Interviewer: The surface to cover on bacterial thioredoxin spans its active-site region, neighbouring loops and a helix.

The target sequence is: MASPNVIEFSETNFSQEVASGTLVVADFWAPWCGPCRQLSPVIDKIADQYAGKVKVGKVNVDENMELATKYDVATIPRIMLFKGNDQPIFLHVGTIDPTSLTKVIDQNI

The starting nanobody is: QLQLVESGGGLVQAGGSMRLSCAASRNSEVHVAGWHRQAPGKQRELVAKILKDETDYADSVKGRFTISRDNTKNTVYLQMNSLKVEDTAVYYCAAWGRDDFRFYWGQGTQVTVSS

Predicted structure:
């Protein structure tokens, strides 16, 4: 079961979420992507750990091709961090363990 | 490595029709596919996408453009009807590679609609 703290980002809400001033962690993924599914528990854990402090969510690239192209998402999975505007402040390609992601998040809160 | 090759572009009179094709180099490698266009001085925009049997269109082309897929030929089509001068652009097909999780662009095909 996916965590209830994981936001479903889409073309309709993404601009507002990244501009809010709260740190945003966005996981670009697709359901047919094995490595993306391996990352999913890490995203769930991070979302629960930072509930109320950081916005953690996923962008399904099948359904949000415009967002994926806007951010030049050439491979998935891909994690981007945003704070206050639509330019990412951090980019990670591929899977990442929760400890490494936590360190990056804490550096940017 | 997936290669996407567009064809079918060219010059057409306003009100006319044209069909673009996008052939993928390998069977079954393409998951979700779309057509984008870029007019001079504008940002590239998605005009149509197809995921399984579900299609979606930009408002500017709804009712005039139809995206379709022939899985036996590993080819995606864009049927463009009732063309307007504003549809003039380079048209790119794009797709997610199913086996390597990469996004691929074609090289583009010019569509020019004259009044």
């Amino acid at each position: 079961m996916a965590s209830p703290n994981v936001i479903e980002f889409s073309e309709t809400n993404f601009s507002q979420e990244v501009a809010s001033g709260t740190l945003v962690v966005a996981d670009f993924w697709a359901p047919w992507c094995g490595p993306c599914r391996q990352l999913s528990p890490v995203i769930d854990k991070i979302a629960d750990q930072y509930a109320g402090k950081v916005k953690v969510g996923k962008v399904n690239v099948d359904e949000n091709m415009e967002l994926a192209t806007k951010y030049d998402v050439a491979t998935i999975p891909r994690i981007m961090l945003f704070k206050g505007n639509d330019q990412p402040i951090f980019l990670h390609v591929g899977t990442i363990d929760p400890t490494s992601l936590t360190k990056v998040i804490d550096q940017n809160i | 490595q997936l290669q996407l090759v567009e064809s079918g572009g060219g010059l057409v009179q306003a009100g006319g029709s044209m069909r673009l094709s996008c052939a993928a180099s390998r069977n079954s490698e393409v998951h979700v596919a779309g057509w984008h266009r870029q007019a001079p001085g504008k940002q590239r925009e998605l005009v149509a996408k197809i995921l399984k049997d579900e299609t979606d269109y930009a408002d500017s082309v709804k009712g005039r453009f139809t995206i379709s897929r022939d899985n036996t030929k590993n080819t995606v089509y864009l049927q463009m009807n009732s063309l307007k001068v504003e549809d003039t652009a380079v048209y790119y097909c794009a797709a997610w590679g199913r086996d390597d999780f990469r996004f691929y662009w074609g090289q583009g095909t010019q569509v020019t609609v004259s009044s």

How do they meet?

Designer: All structures and outcomes here are predictions, with no binding measured. Numbering is sequential along each chain, not by an antibody scheme. The binder's CDR3 loop lays Trp96, Phe101 and Phe103 across target Trp32, Met65 and the Val73–Ile76 stretch. CDR1, CDR2 and framework residues add contacts, mostly from target Asp62 to Thr69. Each variant is compared with its parent, the best design so far.

Interviewer: Does S28A/V30I/W96L leave the target bound more firmly?

Designer: No, far less firmly, by prediction. Binder Ser28 and Val30 have no steady contacts, whereas Trp96 rests against target Trp32, Val61 and Val73–Ile76. The variant cannot be placed reliably, possibly because that large ring is gone.

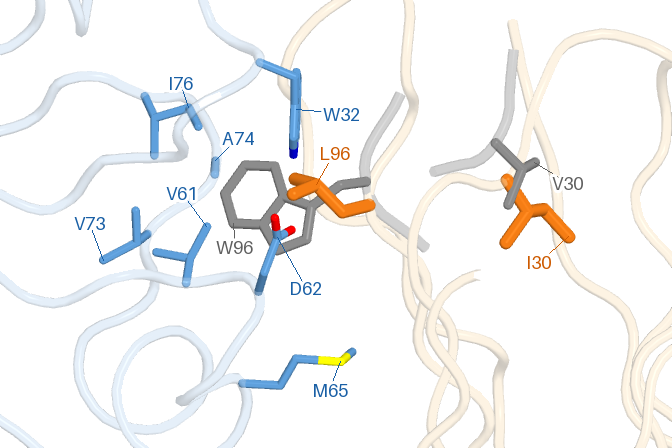
W96L and V30I with target Trp32, Val61 and Ile76, showing old side chains in gray, new ones in orange and target residues in blue. Each close-up shows one of several predicted models, with close polar atoms joined by dashes; only those that persist from model to model count as bonds in the text.

Interviewer: Does R102L/F103L undermine what the parent does well?

Designer: Yes, severely, in the model. Binder Arg102 touches target Thr75, while Phe103 covers target Met65 and Thr69 and pairs backbones with Ala74. The leucines yield no dependable pose, and either could be responsible.

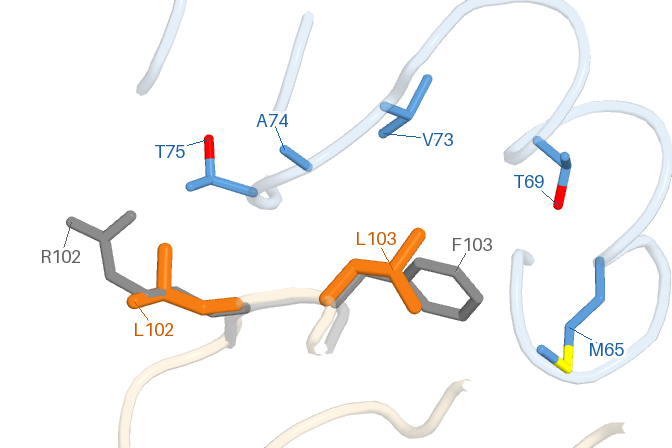
R102L/F103L with target Met65, Thr69, Ala74 and Thr75.

Interviewer: Is W96L alone likely to strengthen binding?

Designer: No, predicted binding is much weaker, with no settled pose. Leucine presumably cannot span the target's Trp32 and Val73–Ile76 loop as tryptophan does.

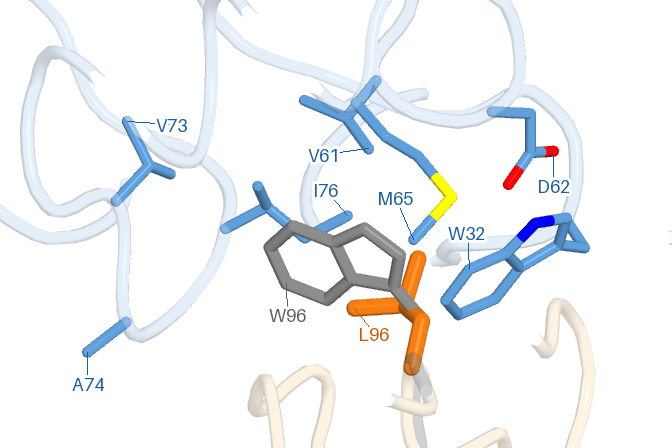
W96L with target Trp32, Val61, Val73 and Ile76.

Interviewer: I need a binder at least as good as the parent. Does W96L/F103R clear that bar?

Designer: No, it is predicted to fall far short. The rings facing target Trp32 and Met65 are both replaced, and placement becomes uncertain. W96L already does that alone, so we learn little about arginine.

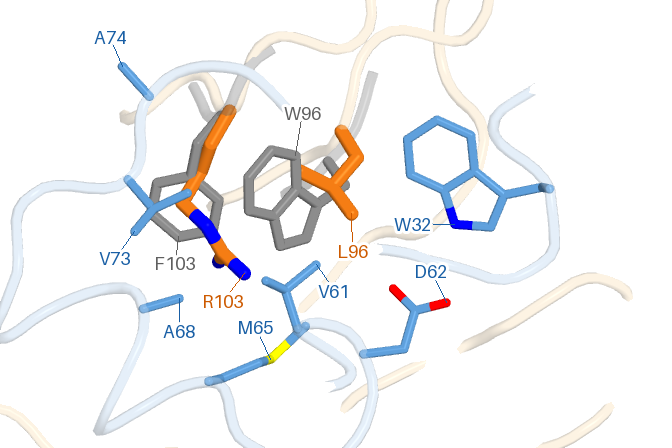
W96L/F103R with target Trp32, Met65 and Ala74.

Interviewer: What is your best estimate for G34N/R102K/F103R: stronger, weaker or preserved binding?

Designer: Roughly preserved, as computed, so the parent stays. Binder Asn34 meets target Met65, which glycine only grazes, and Lys102 still touches target Thr75. Binder Arg103 gives up Met65 but keeps the backbone pairing and, like binder His36, hydrogen-bonds to target Thr69. These gains may offset the missing ring.

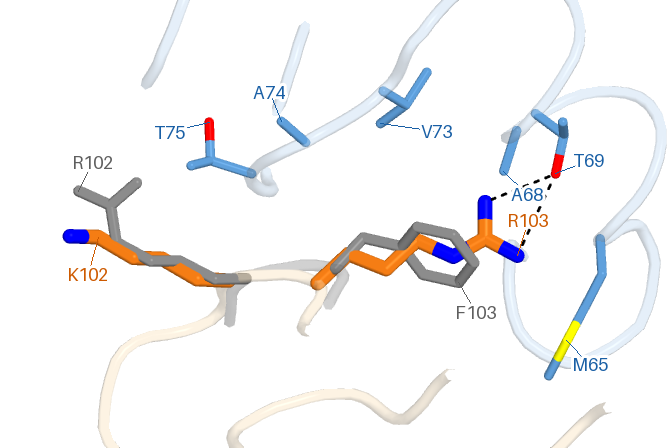
R102K and F103R with target Thr69, Ala74 and Thr75.

Interviewer: I'm curious whether E29D holds the target more firmly.

Designer: Yes, more firmly in the prediction, and it becomes the parent. Neither side chain steadily touches the target. Binder Arg98 takes over from His31 in packing against target Trp32, but the contacts don't clearly explain the gain.

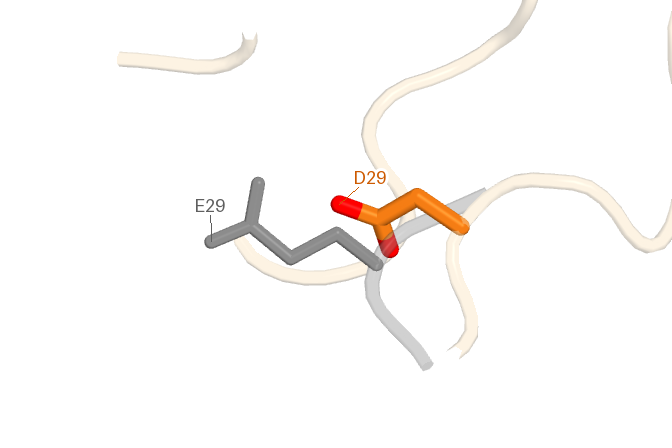
E29D, with no target residue close enough to draw.

Interviewer: Does R102D undermine this parent?

Designer: Yes, the predicted loss is large, with no trustworthy pose. Binder Arg102 lies against target Thr75. Lysine is tolerated in an earlier combination, so a long, positive side chain may matter here.

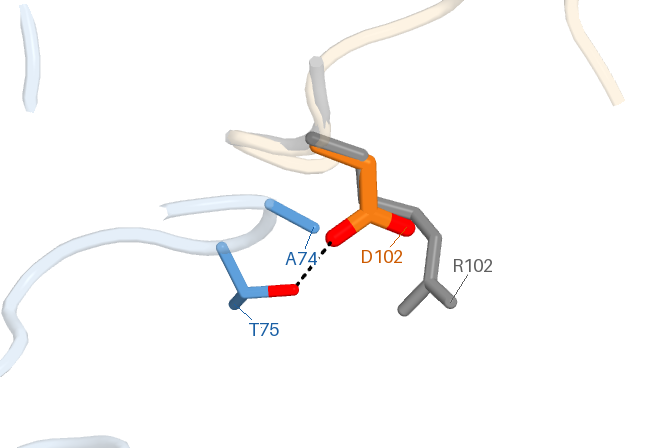
R102D with target Ala74 and Thr75.

Interviewer: Is V32H/W96Y/F101W likely to strengthen binding?

Designer: No, it is expected to weaken it greatly. Binder Val32 touches target Asp62, Trp96 spans the centre, and Phe101 fits against target Trp32, Cys33, Pro35 and Ile76. Reshaping all three leaves no convincing complex and no single culprit.

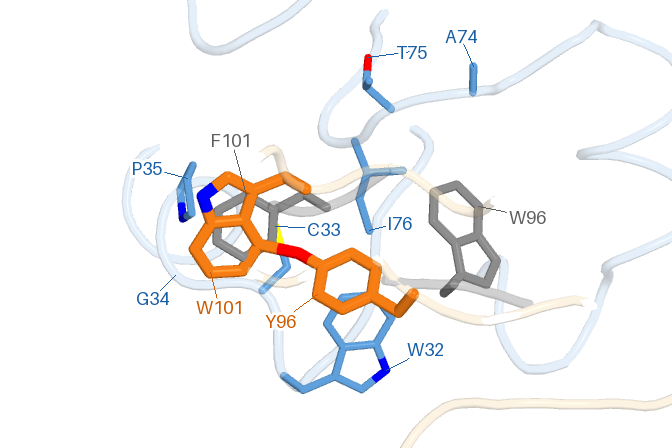
W96Y and F101W with target Trp32, Pro35 and Ile76.

Interviewer: Does G34K at least match the parent?

Designer: No, it falls far short in the model. Binder Gly34 just brushes target Met65, and the lysine variant has no reliable placement. Asparagine fits in an earlier combination, so lysine's length or charge may be the trouble.

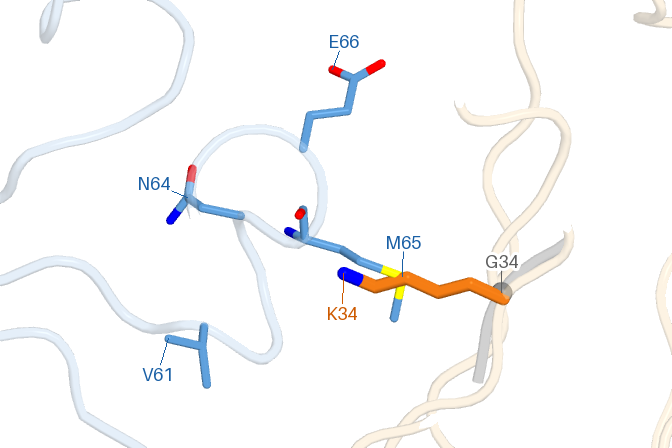
G34K laid onto the parent's pose, with target Val61, Met65 and Glu66.

Interviewer: Would you estimate that H31S/F101Y strengthens, weakens or preserves binding?

Designer: It strengthens predicted binding greatly, and both substitutions carry forward. Binder His31 has no steady contact in the parent, whereas the small Ser31 hydrogen-bonds to target Trp32 and Asp62. Binder Tyr101 keeps phenylalanine's contacts. The new bonds are suggestive, but neither substitution is isolated.

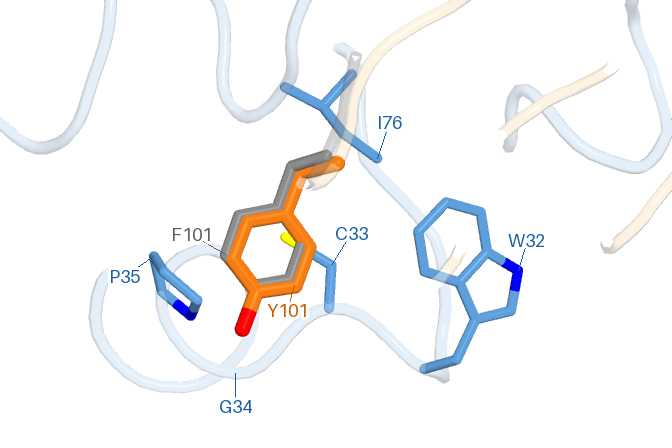
F101Y with target Trp32, Cys33, Pro35 and Ile76.

Interviewer: Does Y101R give a firmer hold?

Designer: No, the modelled hold is far weaker, and the pose is unresolved. This parent seems to need the ring against target Trp32, Cys33, Pro35 and Ile76, a largely nonpolar patch.

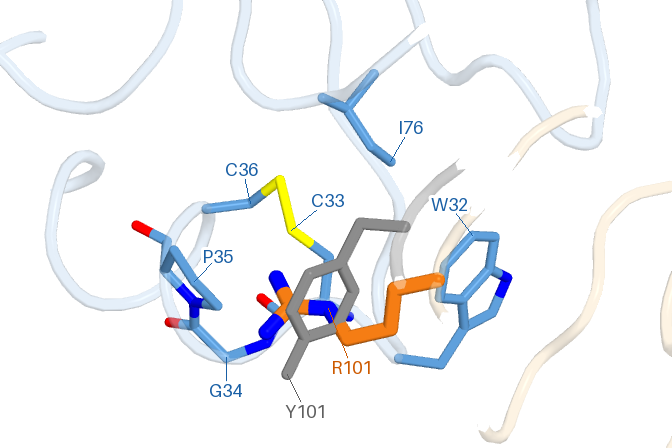
Y101R laid onto the parent's pose, with target Trp32, Pro35 and Ile76.

Interviewer: Does S31G/G34A undercut the parent's strengths?

Designer: Yes, badly, by prediction. Binder Gly31 has no hydroxyl to bond with target Trp32 and Asp62. Binder Ala34 gains contact with target Met65 as Lys49 loses it. The missing hydrogen bonds are a plausible cause, though alanine may contribute.

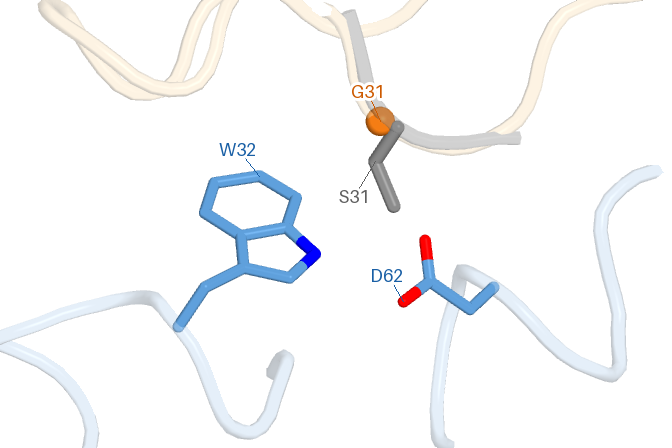
S31G with target Trp32 and Asp62.

Interviewer: Is stronger binding likely with V32L/R98D/F103N?

Designer: No, computed binding is much weaker. Binder Leu32 keeps valine's contacts, but Asp98 hardly reaches target Trp32, where arginine rests. Binder Asn103 retains only the backbone bond to target Ala74, and binder Ser31 loses its hydrogen bonds. The damage may be shared.

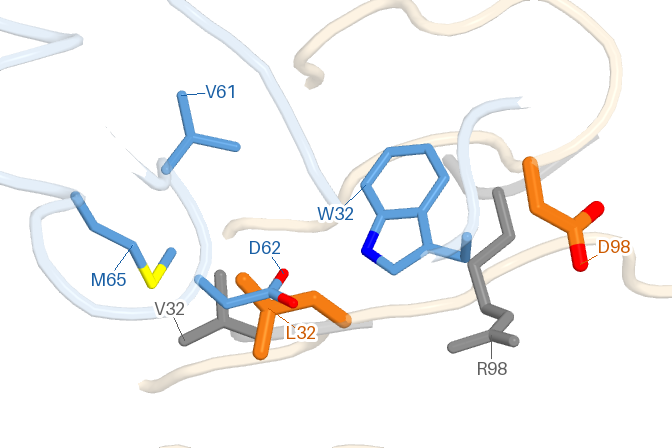
V32L and R98D with target Trp32, Asp62 and Met65.

Interviewer: Does V32I meet the parent's standard?

Designer: No, the prediction puts it far below. Binder Val32 nestles against target Asp62 and Met65, while isoleucine keeps neither contact. Leucine retains both in the previous variant, so shape may matter more than size.

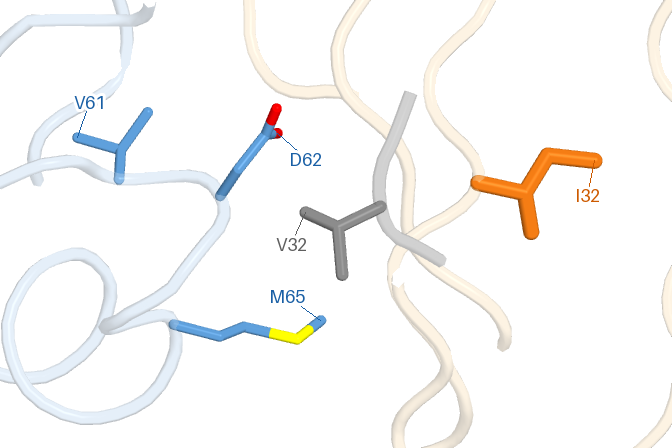
V32I with target Val61, Asp62 and Met65.

Interviewer: What is your estimate for W96L on the current parent?

Designer: Predicted binding is about preserved, and the parent stays. Of tryptophan's partners, leucine keeps only target Trp32. Meanwhile binder His36 bonds to target Thr69, and Phe103 shifts its packing from target Ala74 to Val61. The substitutions adopted since the start apparently make the large ring dispensable.

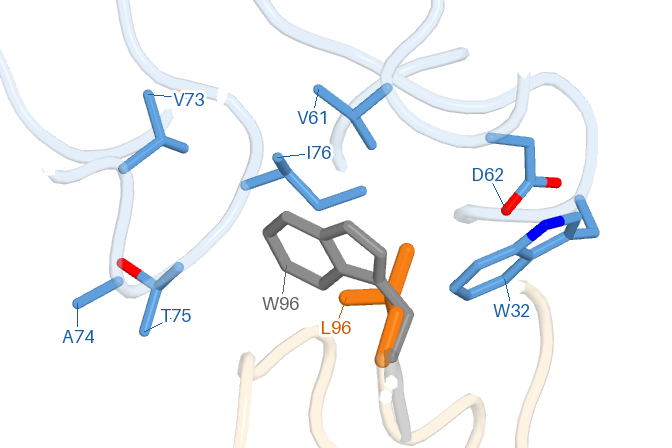
W96L with target Trp32, Val61 and Val73–Ile76.

Interviewer: Does W96L/G97V/Y101R leave the target bound more firmly?

Designer: Yes, more firmly as modelled, making it the new parent. Binder Leu96 again touches only target Trp32, which Val97, like glycine, merely skims. Binder Arg101 loses target Trp32 but keeps Cys33, Pro35 and Ile76, adding a hydrogen bond to the Ile76 backbone. Binder His36 bonds to target Thr69, and binder Lys49 forms a salt bridge with target Glu66. Since Y101R alone fares so poorly, its companions may let the loop accommodate it.

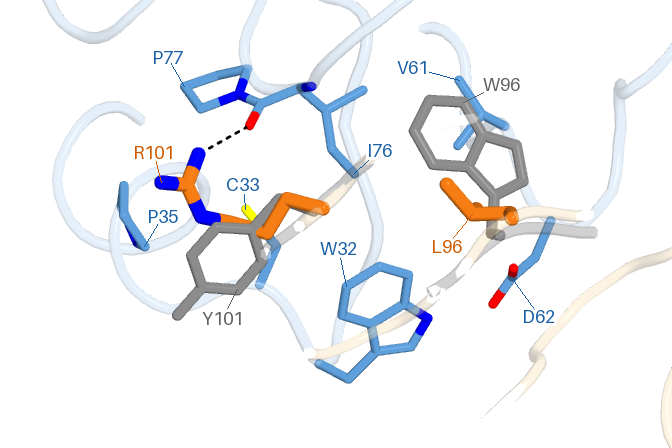
W96L and Y101R with target Trp32, Pro35 and Ile76.

Interviewer: Does L96V/R101Y undermine that parent?

Designer: Yes, predicted binding weakens. Binder Val96 still touches target Trp32, and Tyr101 regains it, but the extra bond to target Ile76 disappears. Binder Leu46 and Phe103 also leave target Met65. These losses may outweigh new packing elsewhere, and neither substitution is kept.

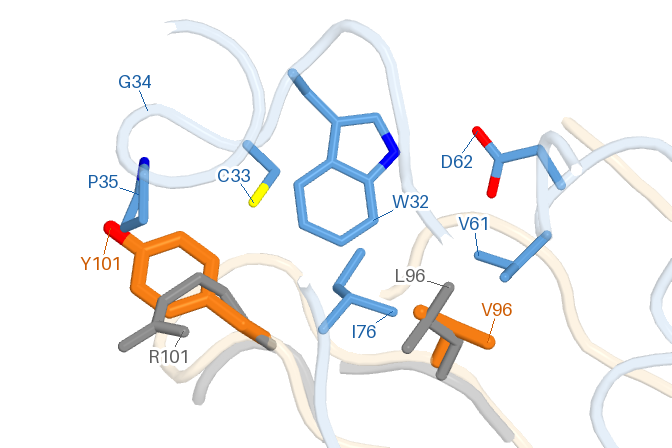
L96V/R101Y with target Trp32, Pro35 and Ile76.

Interviewer: Which design comes out best overall?

Designer: The one carrying E29D/H31S/W96L/G97V/F101R. It is predicted to bind far better than the start, with a confidently modelled interface.

Its sequence is: QLQLVESGGGLVQAGGSMRLSCAASRNSDVSVAGWHRQAPGKQRELVAKILKDETDYADSVKGRFTISRDNTKNTVYLQMNSLKVEDTAVYYCAALVRDDRRFYWGQGTQVTVSS

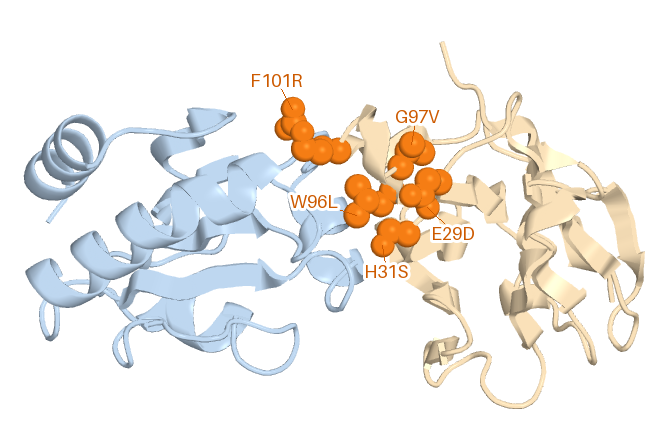
The whole final complex, with the target pale blue, the binder pale orange and side chains that differ from the start as orange spheres.

Interviewer: What does this target want from a binder?

Designer: The predictions favor a small hydrogen-bonding residue at binder position 31, facing target Trp32 and Asp62, and valine at 32 against target Asp62 and Met65. Binder positions 101 and 103 pair backbones with target Ile76 and Ala74, flanking a long, positive side chain at 102. Phenylalanine at 103 suits the target's helix, with binder His36 and Lys49 supplying polar contacts there. Aspartate at 29 helps without steady contact.

Binder positions 96 and 101 are best chosen together: tryptophan works with phenylalanine or tyrosine, while the best design combines Leu96, Val97 and Arg101. The predictions argue against lysine at 34, isoleucine at 32, aspartate at 102, and removing CDR3's aromatic rings without supporting substitutions.